Side-chain replacements in a nanobody against CheD

The target is a probable chemoreceptor glutamine deamidase, CheD, from Planctomycetota: MTAGMVRKFLRPGGFYAGRQSVIAETLVGSCVAVCLYNFKERFGAMNHFLRARPHDMGDADIGQYGVLSTQHLVEAVMRLDPELTHYRASVFGGAAVLRTPNADNRIGAANVQAALEILGSARIRVVHQEVGGTRGRRIRFNTETGEIECRFAGDIRGPRGEP

The starting binder is a nanobody of 119 residues: QVQLVESGGGLVQAGGSLRLSCAASGSISEILSKGWYRQAPGKQRELVATINSDGTIYYADSVKGRFTISRDNAKNTVYLQMNSLKPEDTAVYYCRHLLWVGDTADVYWGQGTQVTVSS

Co-folded model of the target and the binder:
């Protein structure tokens, strides 16, 4: 662990890609976080995408934000190292946390599927998934080592004590 | 150091128009995506519109046909033309850019500008 390693907490719509080593953290419920690790050059990228709740904005968007955000994530890592076989992906979230379980299951599943489709199209190997269920997850990604910790929400507070 | 500054918010009657501007300054290598989010009282922040570096535009369904995102690359500025405003459009509007500083891609937010649409 390097002294003074930068911590980046990703709120919904959050994003990080870079060669600088960081501890990237986020909290996901029905939203999704994608972590990309370059094992050859030892750096990472992470997003956290939230689609708007259909009730607020109509219906058409389930999964679309995940497509856009994950496309940007792939685009960003290609600028850093265009050899996509150097990356390993991990996908987290998509839980059914709303009070309407059938609708919530579809929202979470759509978000996960959106991320997986983009990663598949880019031929980036997905090596880990912790998706679905009914509980939110807290994710901590060390972009230097590739190590990812995933805990259910409420087990431990994040760096700033935020849920 | 990157700074985003919004302007153009205010109070307007339903059916009216406003134009928001967001000027970006600082050591920016490249902008991957420019956009607008909004947050109404008691709601989560939501995407309104984005324009990617290749010119591809996305609008949230709730604003399609009424809002237009545009940019002036020479001024490093993005605009949101908001027409046929409704009370439901009342929110704080935030400029959000995904951009490169050196070899780091990160998200930057403005401080927000209030838009209030009265009936």
């Amino acid at each position: 662990m390097t002294a003074g390693m930068v911590r980046k907490f990703l709120r919904p719509g959050g994003f990080y890609a870079g060669r600088q080593s960081v501890i990237a953290e986020t909290l996901v419920g029905s939203c999704v976080a994608v972590c990309l690790y370059n094992f050859k050059e030892r750096f990472g990228a992470m997003n956290h995408f939230l689609r708007a709740r259909p009730h607020d904005m109509g219906d058409a968007d389930i999964g679309q934000y995940g497509v856009l955000s994950t496309q940007h994530l792939v685009e960003a890592v290609m600028r850093l190292d265009p050899e996509l076989t150097h990356y390993r992906a991990s996908v987290f979230g998509g839980a059914a946390v709303l009070r309407t379980p059938n609708a919530d299951n579809r929202i979470g599943a759509a978000n996960v599927q959106a991320a997986l489709e983009i990663l598949g199209s880019a031929r980036i190997r997905v090596v880990h998934q912790e998706v679905g269920g009914t509980r939110g997850r807290r994710i901590r990604f060390n972009t230097e080592t590739g190590e990812i910790e995933c805990r259910f929400a409420g087990d431990i507070r994040g760096p700033r004590g935020e849920p | 150091q990157v700074q985003l500054v919004e302007s153009g918010g205010g109070l307007v009657q339903a059916g009216g128009s406003l134009r928001l501007s967001c000027a970006a300054s600082g050591s920016i290598s490249e902008i991957l995506s420019k956009g607008w989010y909004r947050q109404a009282p008691g709601k989560q922040r939501e995407l309104v519109a984005t324009i990617n570096s290749d010119g591809t535009i996305y609008y949230a369904d709730s604003v399609k046909g009424r809002f237009t995102i545009s940019r002036d690359n020479a001024k490093n500025t993005v605009y949101l033309q908001m027409n046929s405003l409704k009370p439901e459009d009342t929110a704080v509007y935030y400029c959000r850019h995904l951009l490169w500083v050196g070899d780091t891609a990160d998200v930057y937010w403005g401080q927000g500008t209030q838009v209030t649409v009265s009936s």

The site on the target spans strand residues K8 and G13 to A17, the adjoining loop from G18 to Q20, and helical residues including D61, Q64, Y65, L68, H72, E75, A76, R79 and L80. Both chains are numbered sequentially, so nanobody positions do not follow an antibody numbering scheme. All structures and binding outcomes here are computer predictions, not measurements. Each round makes one replacement in the binder and compares the result with the parent, the best design up to that point.

Round 1. Problem: What does T50->I in CDR2 do to predicted binding? Solution: It is predicted to be beneficial. T50 has no consistent contact with the target, whereas isoleucine grazes target L68. The binder also shifts, and its framework R45 is no longer close to the like-charged target R11. The gain may come from a more hydrophobic side chain beside a leucine, from the relieved repulsion, or from both. The I50 design becomes the parent.

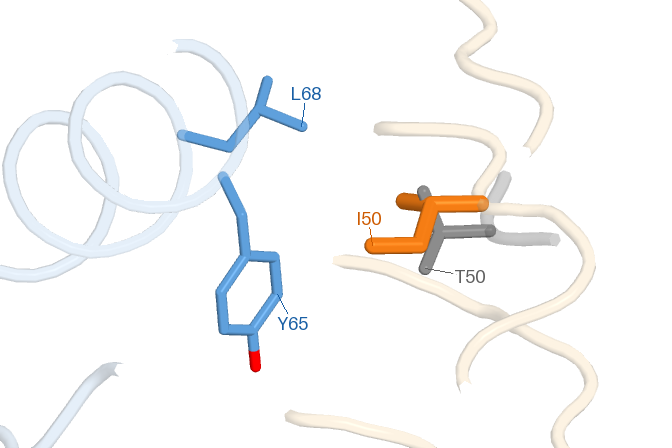
T50->I near target Y65 and L68, with the old side chain in gray, the new one in orange and target residues in blue. In every panel, a dashed line is a polar contact in that particular model; a bond that most other predictions lack is treated as absent in the text.

Round 2. Problem: How does S53->Y, also in CDR2, fare? Solution: The replacement is predicted to be neutral. Serine only brushes target E75, while tyrosine lies against it and forms a hydrogen bond. Binder I50 settles more firmly on target L68, but binder L32 loses its contact with E75, so gains and losses may cancel. The parent keeps S53.

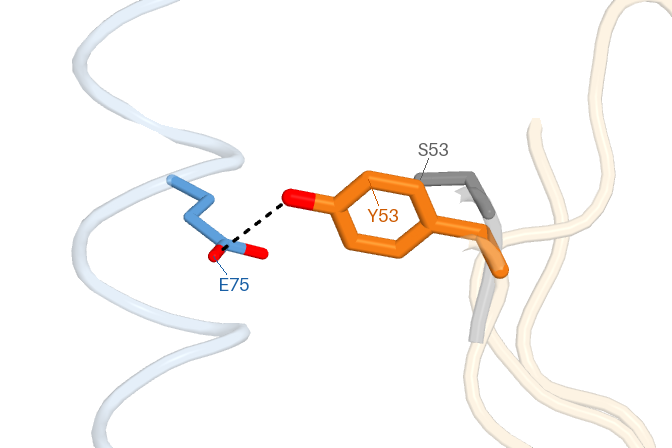
S53->Y beside target E75.

Round 3. Problem: What follows from the larger side chain of I50->W? Solution: The calculation disfavors it. Tryptophan packs against target Y65 and L68, more contact than isoleucine makes. However, the binder moves, its Y58 leaves target L68, and its L32 leaves target E75. The bulky ring seems to win its contacts at the expense of others. I50 stays.

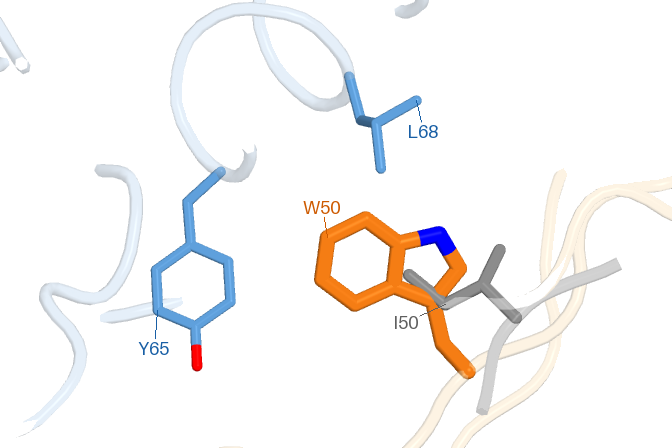
I50->W with target Y65 and L68.

Round 4. Problem: What is the effect of removing a hydroxyl with Y58->F in CDR2? Solution: The change is predicted to be tolerated, with no real gain. Tyrosine hydrogen-bonds to target D61 and rests against that residue, Q64 and L68. Phenylalanine keeps only the Q64 and L68 contacts, which suggests that the hydrogen bond contributes little overall. Y58 remains in the parent.

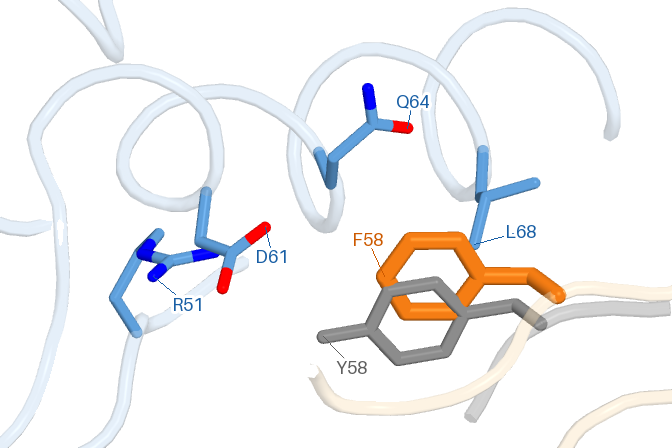
Y58->F among target R51, D61, Q64 and L68.

Round 5. Problem: How does the design respond to L98->H in CDR3? Solution: This is predicted to be highly damaging. Both side chains lie against target F15 and H72, but with histidine the binder repositions. Its Y37 and W109 meet target G13, its R45 returns near target R11, and its L32 loses target E75. A flat, polar ring is probably a poor substitute for leucine against these two target rings, even though it reaches the same partners. L98 is retained.

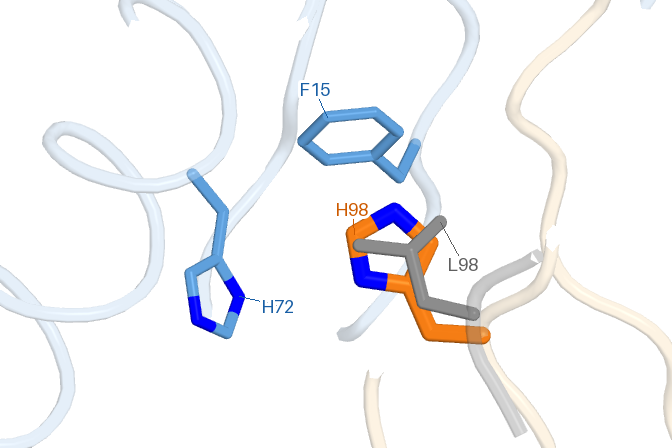
L98->H against target F15 and H72.

Round 6. Problem: What happens with D103->Y in CDR3? Solution: It is computed to be unfavorable. Aspartate and tyrosine both make only glancing contact with target A17, G18, R19 and L80, so the contacts do not explain the result. One possibility is that a negative charge is useful near R19 even without a salt bridge. The parent keeps D103.

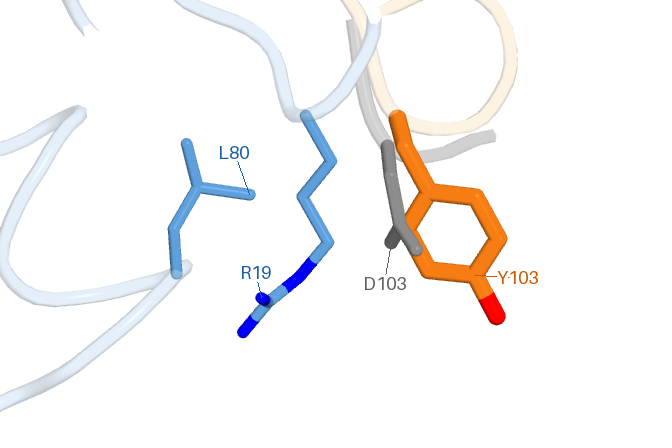
D103->Y near target R19 and L80.

Round 7. Problem: What does a positive charge do in I50->R? Solution: The calculation strongly disfavors it. The light contact with target L68 disappears, and arginine lies against target I62 instead. A charged group is costly to bury among nonpolar side chains, which may account for the penalty. Of the four residues seen here, the moderately sized, hydrophobic isoleucine does best, and it stays.

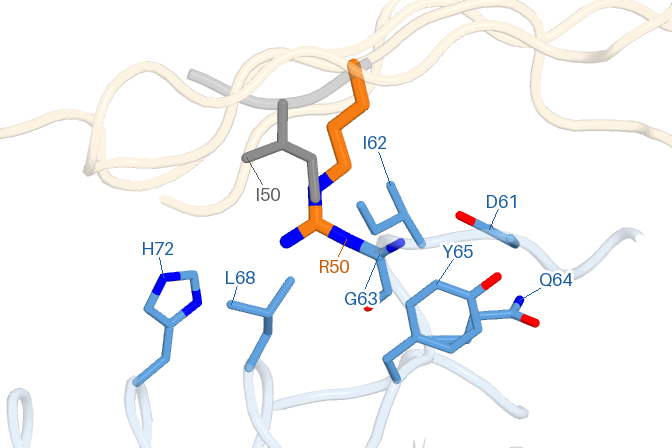
I50->R with target residues including I62, Y65 and L68.

Round 8. Problem: How does Y58->M, which exchanges the ring for a flexible chain, compare with the parent? Solution: The predicted effect is neutral. Methionine gives up the hydrogen bond to target D61 and the packing against D61 and L68, keeps target Q64, and picks up target Y65. Together with round 4, this suggests that several sizeable, largely nonpolar side chains can cover this surface. Y58 is kept.

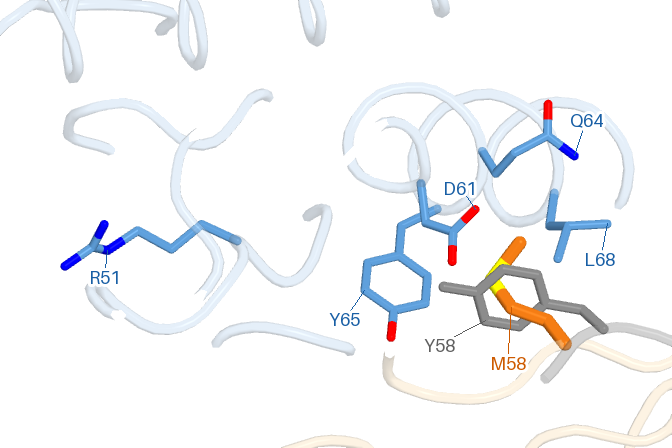
Y58->M among target D61, Q64, Y65 and L68.

Round 9. Problem: What comes of lengthening a CDR3 side chain with V107->M? Solution: The replacement is predicted to be deleterious. Methionine contacts target F15 just as valine does, but binder R96 loses its hydrogen bond to the backbone of target G13. Compact, branched valine may hold this end of the loop in the shape that the bond requires. V107 stays.

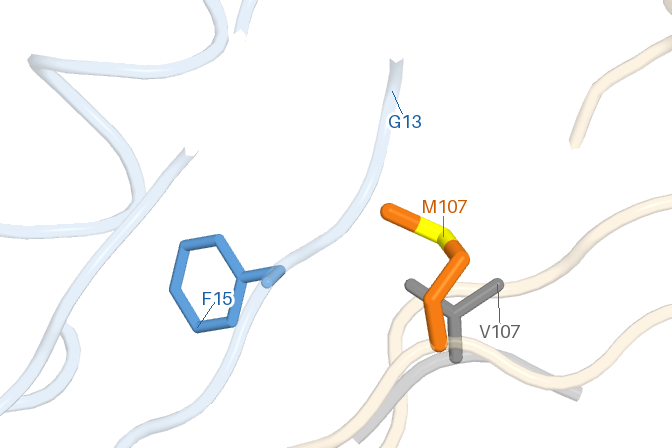
V107->M beside target G13 and F15.

Round 10. Problem: Does the extra methylene of D106->E in CDR3 matter? Solution: Yes, it is predicted to be advantageous. Glutamate preserves the salt bridge to target K8 and also packs against target Y16. Elsewhere, the backbone of binder L47 gains a hydrogen bond to target Y65. The longer chain apparently lets one residue pair with the lysine and cover the aromatic ring at once. E106 joins I50 in the new parent.

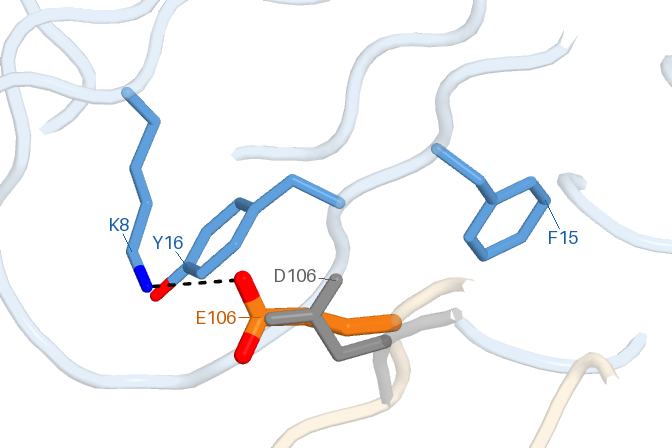
D106->E with target K8, F15 and Y16.

Round 11. Problem: What is the outcome of L32->N in CDR1? Solution: It is computed to be very unfavorable. Leucine rests against target E75, while asparagine finds no lasting partner. The binder shifts, its V107 loses target G14, and its D61 moves away from the target's own D61. Other variants lose the E75 contact at less cost, so leucine may also help support the binder's loops. L32 is retained.

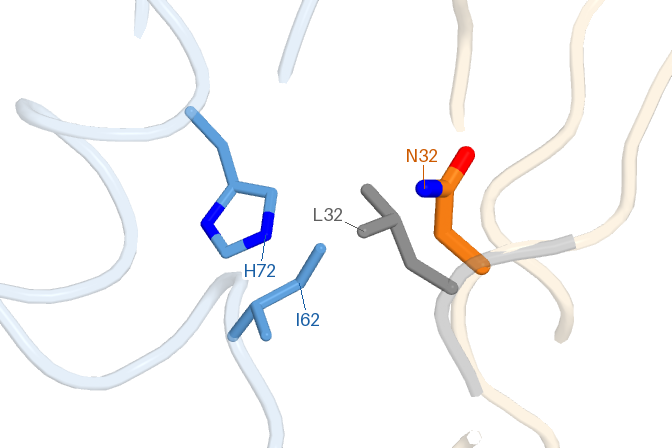
L32->N with target I62 and H72, the old binder being laid onto the new pose.

Round 12. Problem: How does W100->R in CDR3 affect the complex? Solution: The replacement is predicted to be severely deleterious. In the parent, tryptophan spreads across target A76, R79 and L80. The arginine variant cannot be placed on the target with confidence, so its contacts are unknown. Losing the broad ring is a likely cause, and a positive charge near R79 could add to the cost. W100 stays.

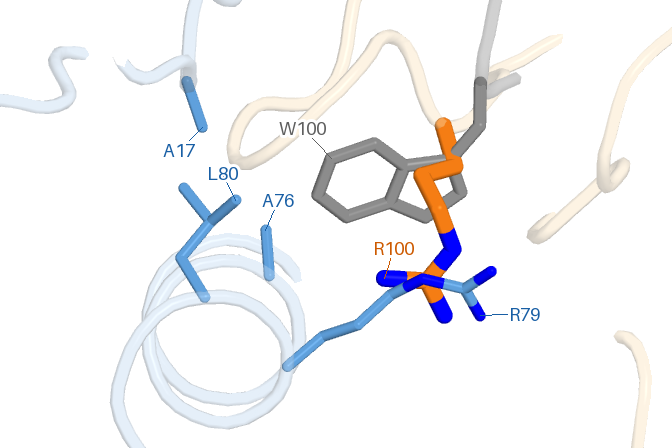
W100->R near target A76, R79 and L80, with the variant laid onto the earlier design's pose.

Round 13. Problem: What results from trimming a side chain with E106->A? Solution: It is disfavored by the calculation. Alanine loses both the salt bridge to target K8 and the packing against target Y16, leaving a faint touch on target F15. Binder V107 also parts from target G14. With round 10, this suggests that both charge and reach count here. The parent keeps E106.

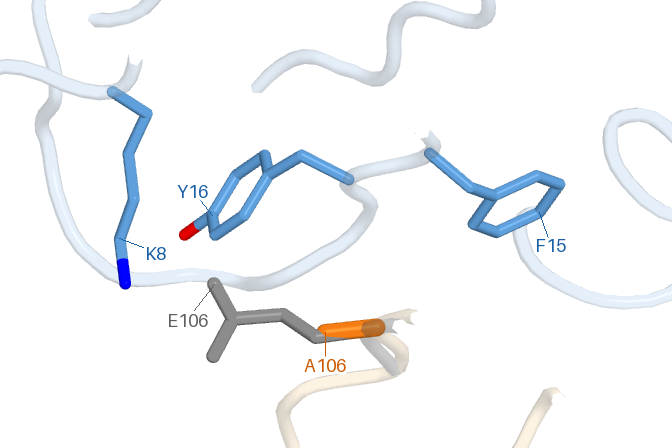
E106->A with target K8, F15 and Y16.

Round 14. Problem: What does T104->I in CDR3 bring? Solution: The calculation favors it. Threonine packs against target Y16, and isoleucine holds that contact while extending to target Q20, although binder V107 loses target G14. Isoleucine keeps threonine's branched shape but offers more nonpolar surface, which plausibly suits the tyrosine ring. I104 is carried forward with I50 and E106.

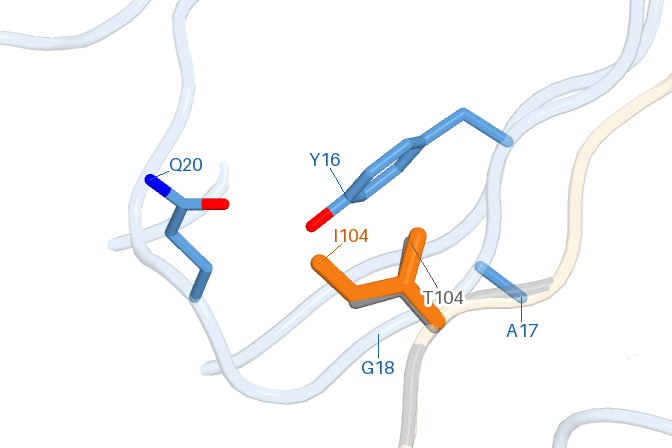
T104->I beside target Y16 and Q20.

Round 15. Problem: What does reversing a charge with D103->R do? Solution: It is predicted to be strongly damaging. Aspartate skims target A17, G18, R19, R79 and L80, whereas arginine puts a positive charge close to R19. Binder E30 gains packing against target R79, but binder K43 leaves target R53 and binder Y58 loses its hydrogen bond to target D61. An electrostatic explanation fits both replacements at 103: removing the negative charge costs something, and reversing it costs more. D103 stays.

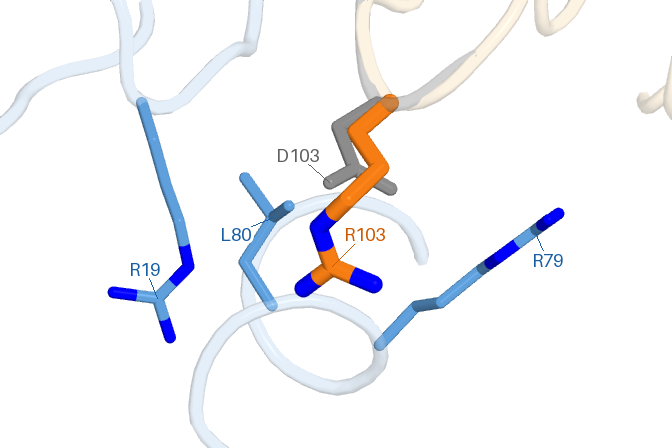
D103->R near target R19, R79 and L80.

Round 16. Problem: How does the uncharged, polar side chain of W100->Q fare? Solution: It is computed to be highly unfavorable. Tryptophan's packing against target A76, R79 and L80 gives way to a complex with no reliable modelled arrangement. Since glutamine is uncharged, repulsion alone cannot explain both results at this position, and the shared loss of a large aromatic surface is the likelier reason. W100 is retained.

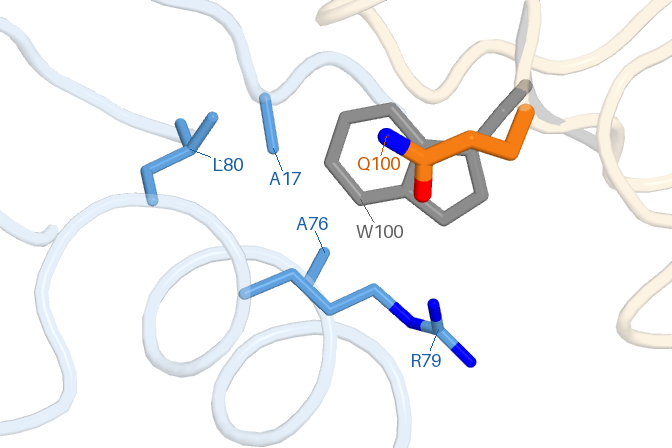
W100->Q near target A76, R79 and L80, with the variant laid onto the earlier design's pose.

The best design overall is the one from round 14, carrying T50->I/T104->I/D106->E. It is strongly favored by the calculation over the starting nanobody, and its interface is predicted with confidence.

Its sequence is: QVQLVESGGGLVQAGGSLRLSCAASGSISEILSKGWYRQAPGKQRELVAIINSDGTIYYADSVKGRFTISRDNAKNTVYLQMNSLKPEDTAVYYCRHLLWVGDIAEVYWGQGTQVTVSS

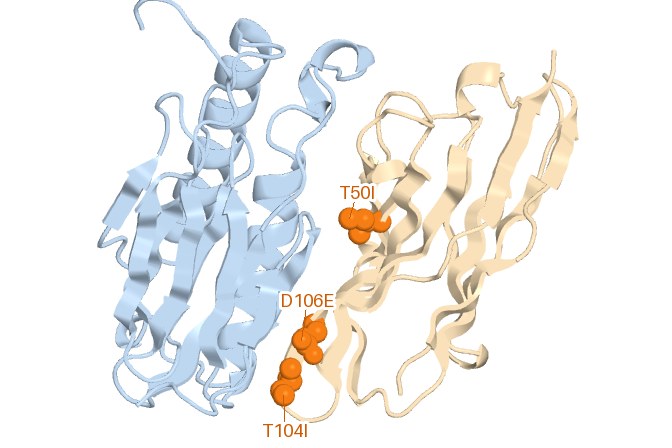
The final complex, with the target in pale blue, the binder in pale orange and the side chains that differ from the start as orange spheres.

For this target, the predictions favor a CDR3 that bridges the strand and the neighboring helix. They call for the broad ring of binder W100 over target A76, R79 and L80, nonpolar L98 against target F15 and H72, and compact V107 on target F15. Along the strand, they prefer hydrophobic I104 against target Y16 and Q20, and a long acidic side chain, E106, that reaches target K8 and Y16. Aspartate is the preferred residue of those tried at binder 103, near target R19.

Outside CDR3, the predictions favor leucine at binder 32 and a medium-sized hydrophobic residue at 50, while 53 and 58 accept the alternatives tried. The final model also pairs binder E30 with target R79 and hydrogen-bonds binder R96 and A105 to the target strand's backbone, though none of these three is tested by replacement. The changes they disfavor are polar or charged substitutes at 32, 98 and 100, great bulk or a positive charge at 50, a longer chain at 107, and loss of the acid at 103 or 106.